Biochemist: The target is the S1 motif domain of polyribonucleotide nucleotidyltransferase from Koribacter versatilis: GKTYLGTVTRLADFGAFVEILPGTDGLLHISEVAEHRIKDVKDELHEGDQVLVKVLAVDGNRIKLSRK

The starting binder is a nanobody: QVQLVESGGGLVQAGGSLRLSCAASGRISSIYLIGWYRQAPGKQRELVAAIVGEDDTEYGDFVKGRFTISRGNAKNTVYLQMNSLSVEDTAVYYCAAGVSMRALKHFERADAIEYWGQGTQVTVSS

Here is the predicted structure of the unmutated complex.
Amino acid sequence: GKTYLGTVTRLADFGAFVEILPGTDGLLHISEVAEHRIKDVKDELHEGDQVLVKVLAVDGNRIKLSRK
Amino acid sequence: QVQLVESGGGLVQAGGSLRLSCAASGRISSIYLIGWYRQAPGKQRELVAAIVGEDDTEYGDFVKGRFTISRGNAKNTVYLQMNSLSVEDTAVYYCAAGVSMRALKHFERADAIEYWGQGTQVTVSS
């Protein structure tokens, strides 16, 4: 898994969308945001945040990300 | 290409229940989300419920726990269990599938969704 400094572009209940390259978003699932369990993505992340994320998997144009 | 076929609509009394089914075929492996949207006369199409990715679910605010989306044993089938129905739930219910990151990112917006069934009418009588 490669590591990128990405920008949070949108929040959802299930995670955050993070732009890791121009025009390319990945999904940072709520289970991958922190080592501890979190109840609400908005407690941890905000749109515009720069976050360091690791690519866990690429399946076609589905990019799965982690902060762990 | 993805094809979607709905079933299970009909007439039901207020307070009653109804279960909708959607069968997907074609390039099912390309689906990022699958779910239900509805359109009442004179209104815009709105999210009812969707399964996002493998097992995350999203519901429209109006659902308030009354509806449950689920996946059948075959991964190409989804259901919408609708309980405690009221006349305000009367609408055409559409099965829909998104195959892009845009659809996944903006799932609440019908204009982001690529594939649609023909719809099934649900009519709730008082």

How does it sit?

Structural biologist: The structures and binding effects are all computed estimates, which experiments would have to confirm. Numbering runs sequentially along each chain, not by an antibody scheme. The binder's CDR1 lies against the target's Asn61 and Arg62, while CDR2 meets Phe14 and His29. CDR3 covers the target's Phe14, in a loop, and Phe17, on a strand, and forms salt bridges with Arg10 and Asp25. Each mutant is compared with the template, meaning the best design so far.

Biochemist: Does I31V make this a better or a worse binder?

Structural biologist: Neither; it is predicted to stay comparable, so the template stands. In CDR1, Ile31 makes a backbone hydrogen bond to the target's Arg62, which valine only grazes. The binder's Ser29 and Tyr32 also lose contacts, while its Met101 gains packing on Arg62, perhaps compensating.

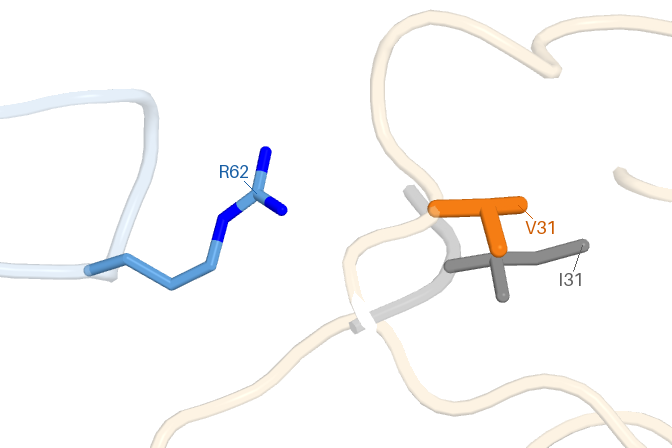
I31V beside Arg62, with the old side chain gray, the new one orange and the target blue. Dashes in these pictures mark polar contacts in a single prediction; the description keeps to bonds found in a majority of the models.

Biochemist: Would it bind better or worse after E58S and L104P?

Structural biologist: Far worse, the predictions say. Glu58 in CDR2 rests on the target's Phe14, near the like-charged Asp13, and Leu104 in CDR3 touches Phe14 and Phe17. The mutant has no reliable pose. Proline may distort CDR3, outweighing any relief of repulsion, but the edits aren't separated.

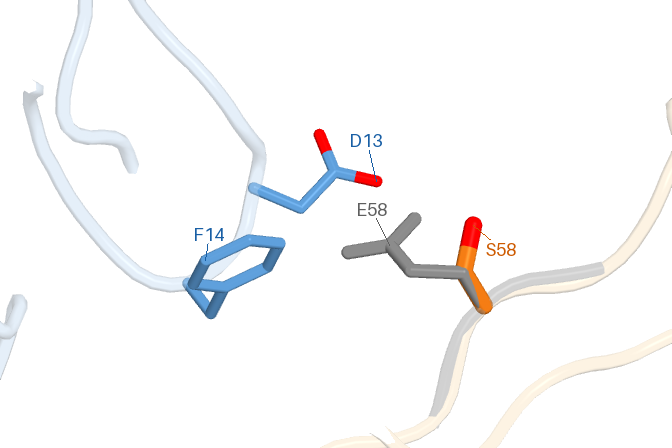
E58S laid onto the template's pose, with target Asp13 and Phe14.

Biochemist: Suppose F107I were present. Would this become a poorer binder?

Structural biologist: Yes, a poorer one, by prediction. Phe107 in CDR3 lies against the target's Phe14, and with isoleucine the placement becomes uncertain. A branched side chain may replace that contact between rings poorly.

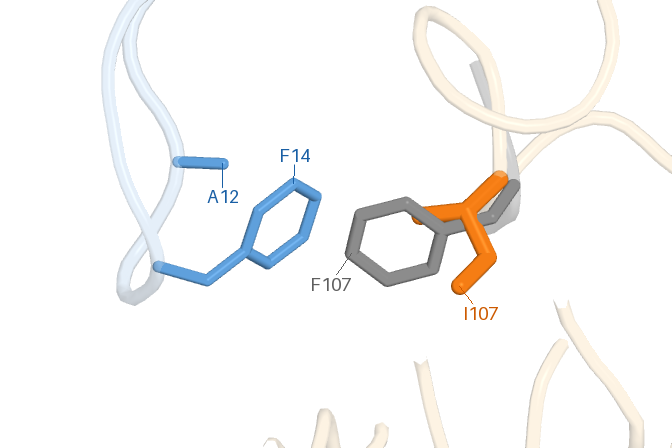
F107I with target Ala12 and Phe14.

Biochemist: Do I31V and D56N undermine what the template already does well?

Structural biologist: Yes, they weaken predicted binding. Asp56 in CDR2 touches the target's Phe14 and hydrogen-bonds to His29; the mutant's contacts are unresolved. Since I31V alone changes little, suspicion falls on D56N. Perhaps the histidine prefers a charged carboxylate to a neutral amide.

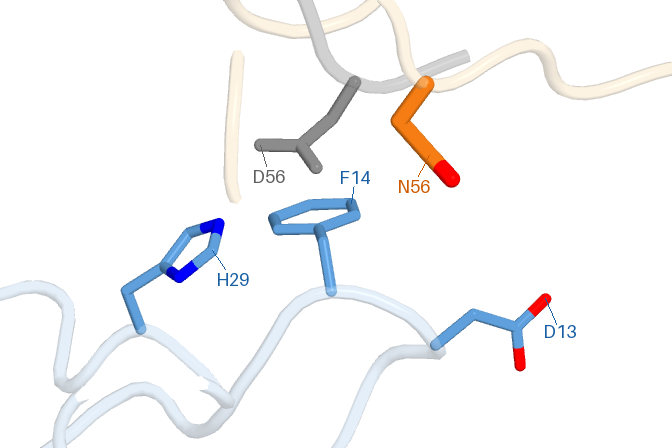
D56N with target Asp13, Phe14 and His29.

Biochemist: Any binding benefit from D56V with M101L?

Structural biologist: None. The pair is a large predicted liability. Valine cannot make Asp56's hydrogen bond to the target's His29, and branched leucine may fit the target's Phe17 less well than CDR3's flexible Met101. No dependable pose emerges, and either edit could be responsible.

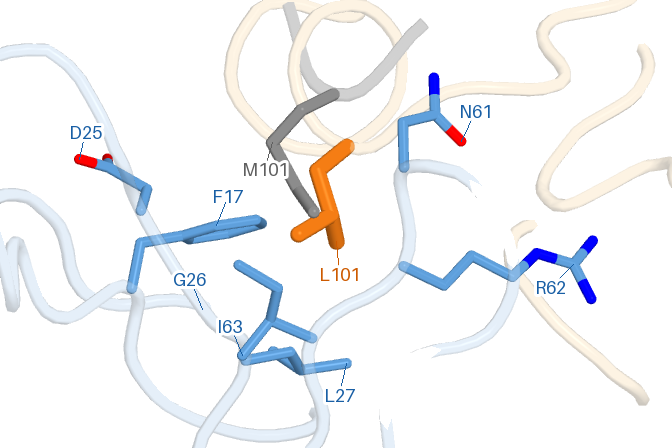
M101L with target residues including Phe17, Asp25 and Arg62.

Biochemist: Is binding enhanced in the K105N mutant?

Structural biologist: No, predicted binding is greatly diminished. Lys105 in CDR3 forms a salt bridge with the target's Asp25, hydrogen-bonds to Thr9, makes a backbone hydrogen bond with Arg10, and lies along Arg10 and Phe17. The mutant cannot be placed confidently. Asparagine probably lacks both the reach and the charge for this job.

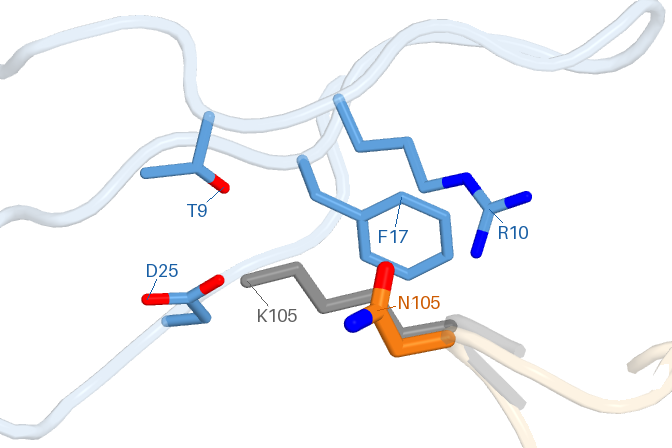
K105N laid onto the template's pose, with target Thr9, Arg10, Phe17 and Asp25.

Biochemist: Do S29D and F107I together make a better or a worse binder?

Structural biologist: Neither; the computed result is comparable, and neither edit is kept. In CDR1, Asp29 retains serine's backbone hydrogen bond to the target's Arg62, while Ile107 loses the Phe14 contact. Because F107I alone fares worse, S29D appears to compensate, though the contacts don't show how.

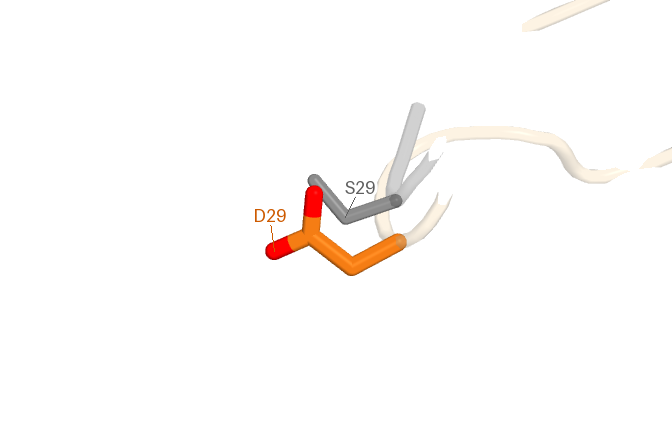
S29D, with no target residue near enough to draw.

Biochemist: Would binding be better or worse after Y32F and V52Y?

Structural biologist: Far worse, as modelled. Tyr32 in CDR1 nestles against the target's Asn61 and Arg62, hydrogen-bonding to the former and to the latter's backbone. Val52 in CDR2 meets the target's Phe14. Removing the hydroxyl or crowding Phe14 could matter, but the new pose is uncertain.

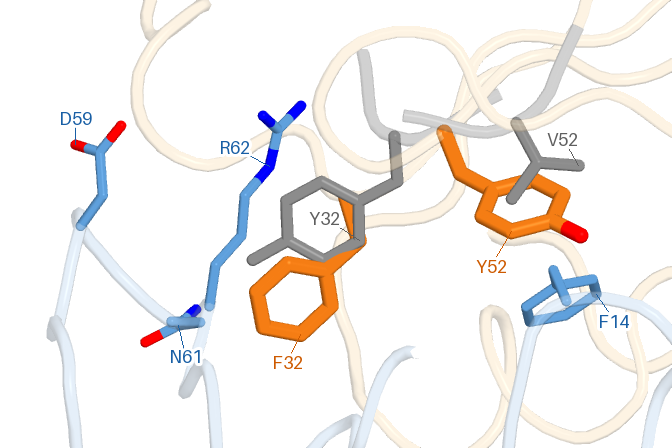
Y32F and V52Y with target Phe14, Asp59, Asn61 and Arg62.

Biochemist: Suppose S30Y and E108Y were present. Would the binder be poorer?

Structural biologist: Yes, it is expected to be far poorer. Ser30 in CDR1 has no steady contact, whereas Glu108 in CDR3 forms a salt bridge with the target's Arg10. No clear arrangement emerges. Losing that charge pair is a plausible cause, though added bulk in CDR1 may contribute.

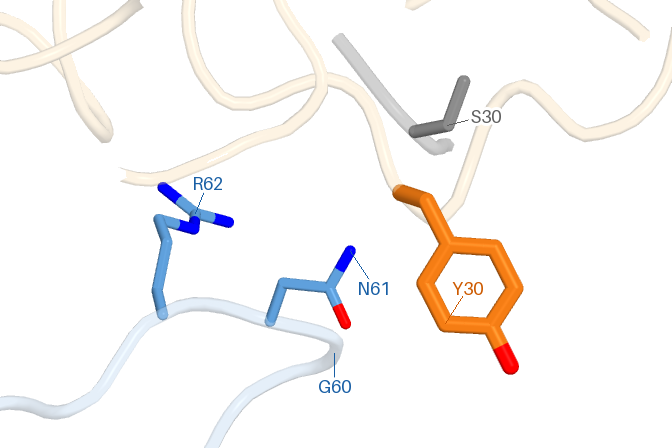
S30Y with target Gly60, Asn61 and Arg62.

Biochemist: Do M101G and H106Q undermine the template?

Structural biologist: Yes, predicted binding falls sharply. In CDR3, Met101 covers the target's Phe17, and His106 both leans on and hydrogen-bonds to Arg10. Glycine removes a side chain and may loosen the loop, while glutamine gives up a ring. Either could explain why the mutant finds no convincing pose.

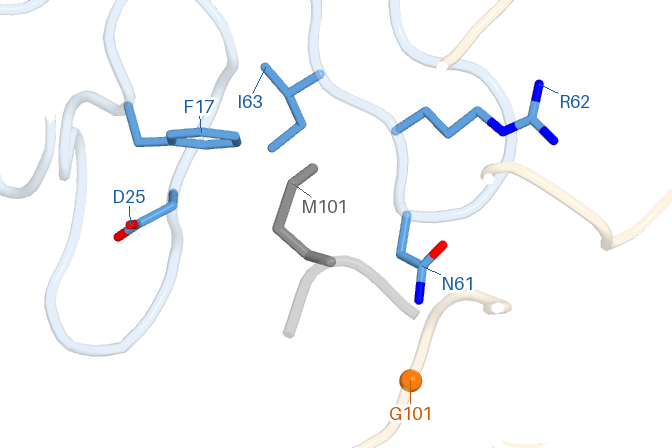
M101G laid onto the template's pose, with target residues including Phe17, Asp25 and Arg62.

Biochemist: Any benefit from Y32E with E58Y?

Structural biologist: None. They are a predicted liability. Tyr32's ring against the target's Asn61 and Arg62 gives way to a carboxylate, and Glu58 beside the target's Asp13 and Phe14 becomes bulky and neutral. The new contacts are unclear, but removing the like charge apparently isn't enough to help this pair.

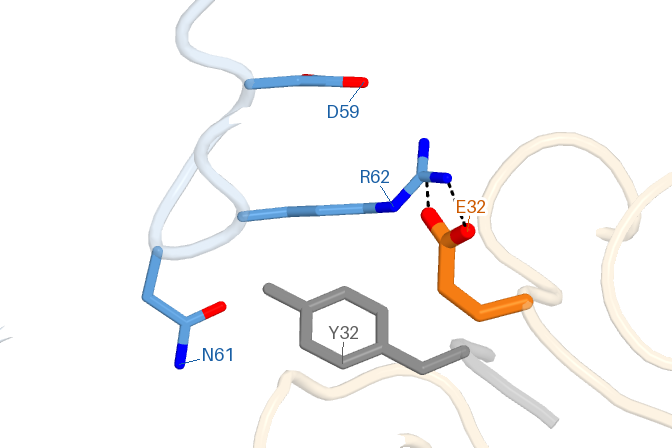
Y32E with target Asp59, Asn61 and Arg62.

Biochemist: Is binding enhanced by S30I with K105V?

Structural biologist: No, it is computed to be much diminished. Ser30 has no lasting contact to lose, but valine cannot reproduce Lys105's bonds to the target's Asp25 and Thr9. The pose is unreliable and the edits are combined, yet the result agrees with K105N in suggesting that lysine matters.

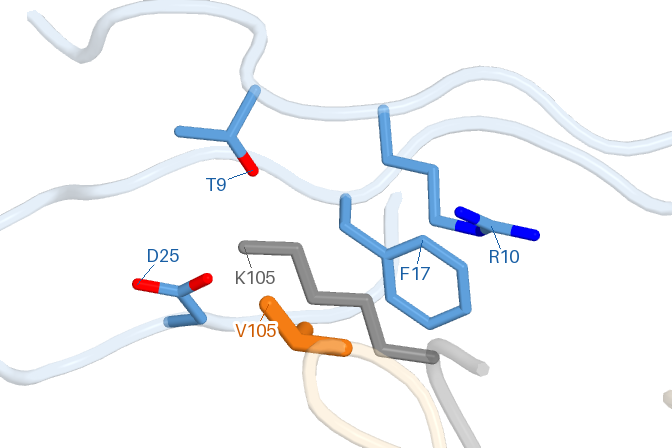
K105V with target Thr9, Arg10, Phe17 and Asp25.

Biochemist: Do Y32N and H106Y give a better or a worse binder?

Structural biologist: A far worse one, by prediction. Asparagine may be too short to replace Tyr32 against the target's Asn61 and Arg62, while tyrosine enlarges the ring facing the target's Arg10. The mutant's placement is doubtful, and this pair alone can't assign blame.

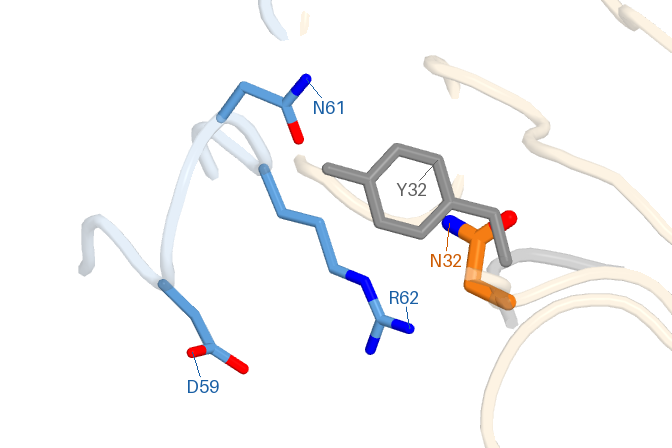
Y32N laid onto the template's pose, with target Asp59, Asn61 and Arg62.

Biochemist: Would it bind better or worse after H106Y alone?

Structural biologist: Better, the predictions say, so this becomes the template. Tyr106 loses histidine's hydrogen bond to the target's Arg10 but stays against it, and a broader ring may suit arginine's flat, charged group. Elsewhere, the binder's Met101 gains contact with Arg62, Ser29 loses its bond there, and Tyr32 stops packing against Asn61. This points to Y32N as the previous mutant's problem.

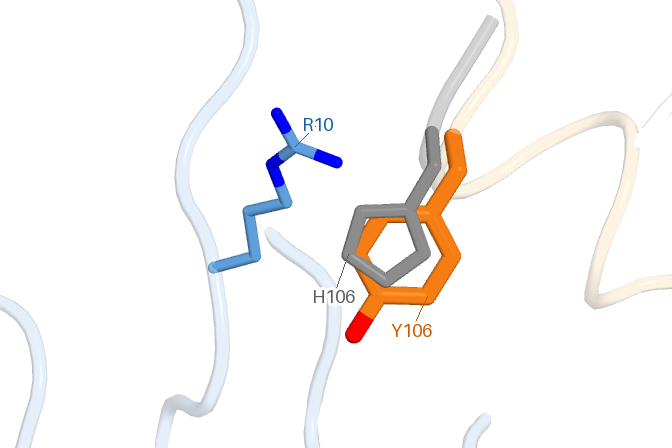
H106Y with target Arg10.

Biochemist: Suppose I31R were added. Would the binder be poorer?

Structural biologist: Yes, far poorer, as modelled. In this template Ile31 only brushes the target's Arg62, so lost contact hardly explains it. Another arginine might repel Arg62 or disturb CDR1, but there is no trustworthy pose to judge from.

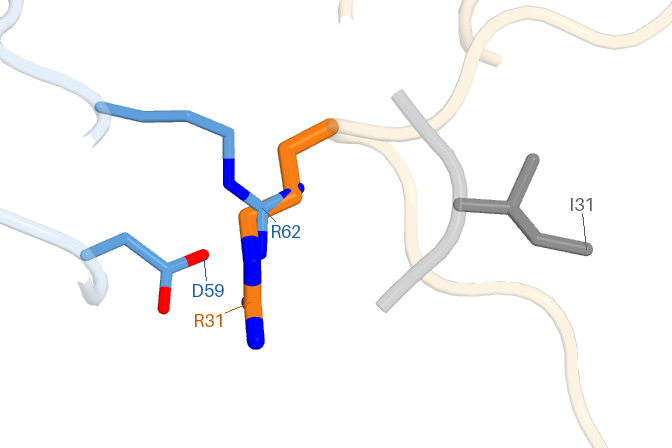
I31R laid onto the template's pose, with target Asp59 and Arg62.

Biochemist: Do S29D and Y32Q undermine what the template does well?

Structural biologist: No, they are predicted to build on it, and both are carried forward. Tyr32 here hydrogen-bonds to the backbone of the target's Asp59 and rests on Arg62; glutamine keeps the bond without the packing. Ser29 skims Arg62, while Asp29 has no steady partner. The binder's Val99 gains a backbone hydrogen bond to Asn61 and its Met101 reaches Asp25, although its Glu54 nears the like-charged Asp59. Glutamine may reach where asparagine cannot, but neither edit earns separate credit.

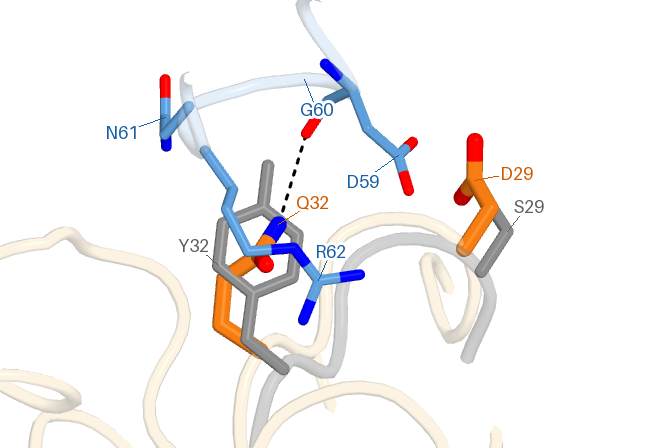
Y32Q and S29D with target Asp59, Gly60, Asn61 and Arg62.

Biochemist: Any binding benefit from Q32W with L104I?

Structural biologist: Yes, a predicted benefit, and both join the template. Trp32 trades the bond to the target's Asp59 for packing against Arg62. Leu104 touches the target's Phe17 and Arg62, whereas Ile104 keeps only Phe17. The binder's Ser30 and Ile31 gain backbone hydrogen bonds to Arg62, and its Glu54 leaves Asp59, though its Val99 and Met101 lose their Asn61 and Arg62 contacts, respectively. Together, the edits may seat Arg62 better against CDR1.

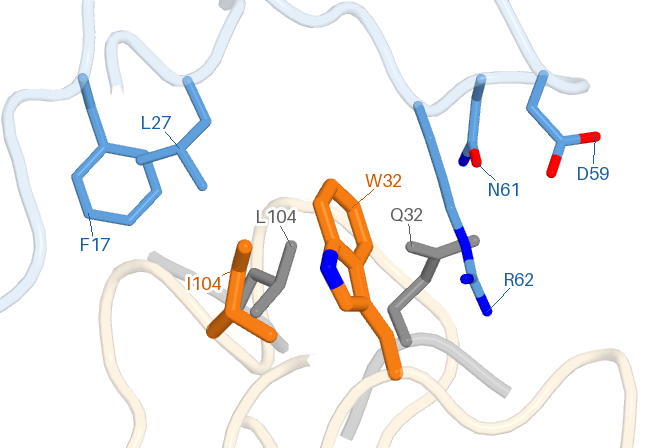
L104I and Q32W with target Phe17, Leu27, Asp59, Asn61 and Arg62.

Biochemist: Is binding enhanced by M101N with Y106R?

Structural biologist: No, it is predicted to be greatly diminished. Met101 now spans the target's Phe17, Asp25 and Gly26, and Tyr106 lies on Arg10. The new contacts can't be established. Asparagine may cover that patch poorly, and arginine may repel Arg10.

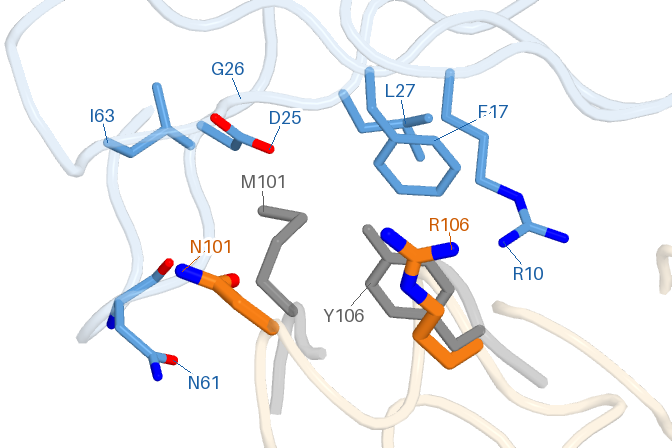
M101N and Y106R laid onto the template's pose, with target residues including Arg10, Phe17 and Asp25.

Biochemist: Which design ranks highest overall?

Structural biologist: The one carrying S29D, Y32W, L104I and H106Y relative to the start. It is predicted to bind far better than the starting design, with a confidently modelled interface: QVQLVESGGGLVQAGGSLRLSCAASGRIDSIWLIGWYRQAPGKQRELVAAIVGEDDTEYGDFVKGRFTISRGNAKNTVYLQMNSLSVEDTAVYYCAAGVSMRAIKYFERADAIEYWGQGTQVTVSS

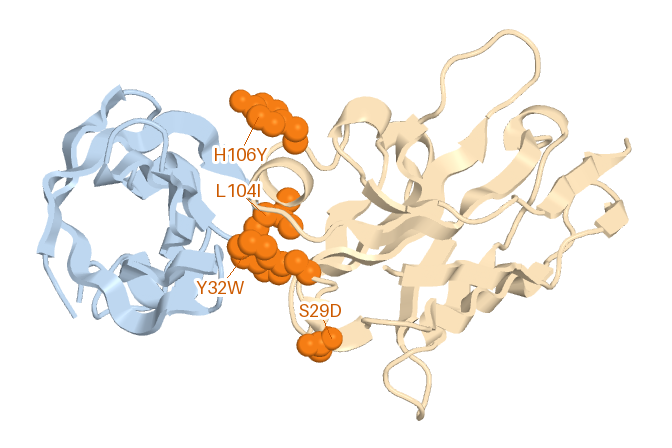
The final complex, with the target pale blue, the binder pale orange and side chains that differ from the start as orange spheres.

Biochemist: So what does this target want from a binder?

Structural biologist: The predictions favor nonpolar cover for its phenylalanines, with the binder's Val52 and Phe107 on Phe14, and Met101 and Ile104 on Phe17. Around them, they favor matched polar partners: the binder's long, positive Lys105 for Asp25 and Thr9, Asp56 for His29, and Glu108 for Arg10. The target's arginines appear to suit aromatic rings, Tyr106 on Arg10 and Trp32 on Arg62, supported by CDR1 backbone hydrogen bonds, although glutamine also serves at binder position 32.

Single edits argue against replacing the binder's Lys105 with a short neutral residue, removing Phe107's ring, or putting arginine at 31. Paired edits caution, less specifically, against proline at 104, asparagine or glutamate at 32, small or polar residues at 101, arginine at 106, and losing the acids at 56 and 108.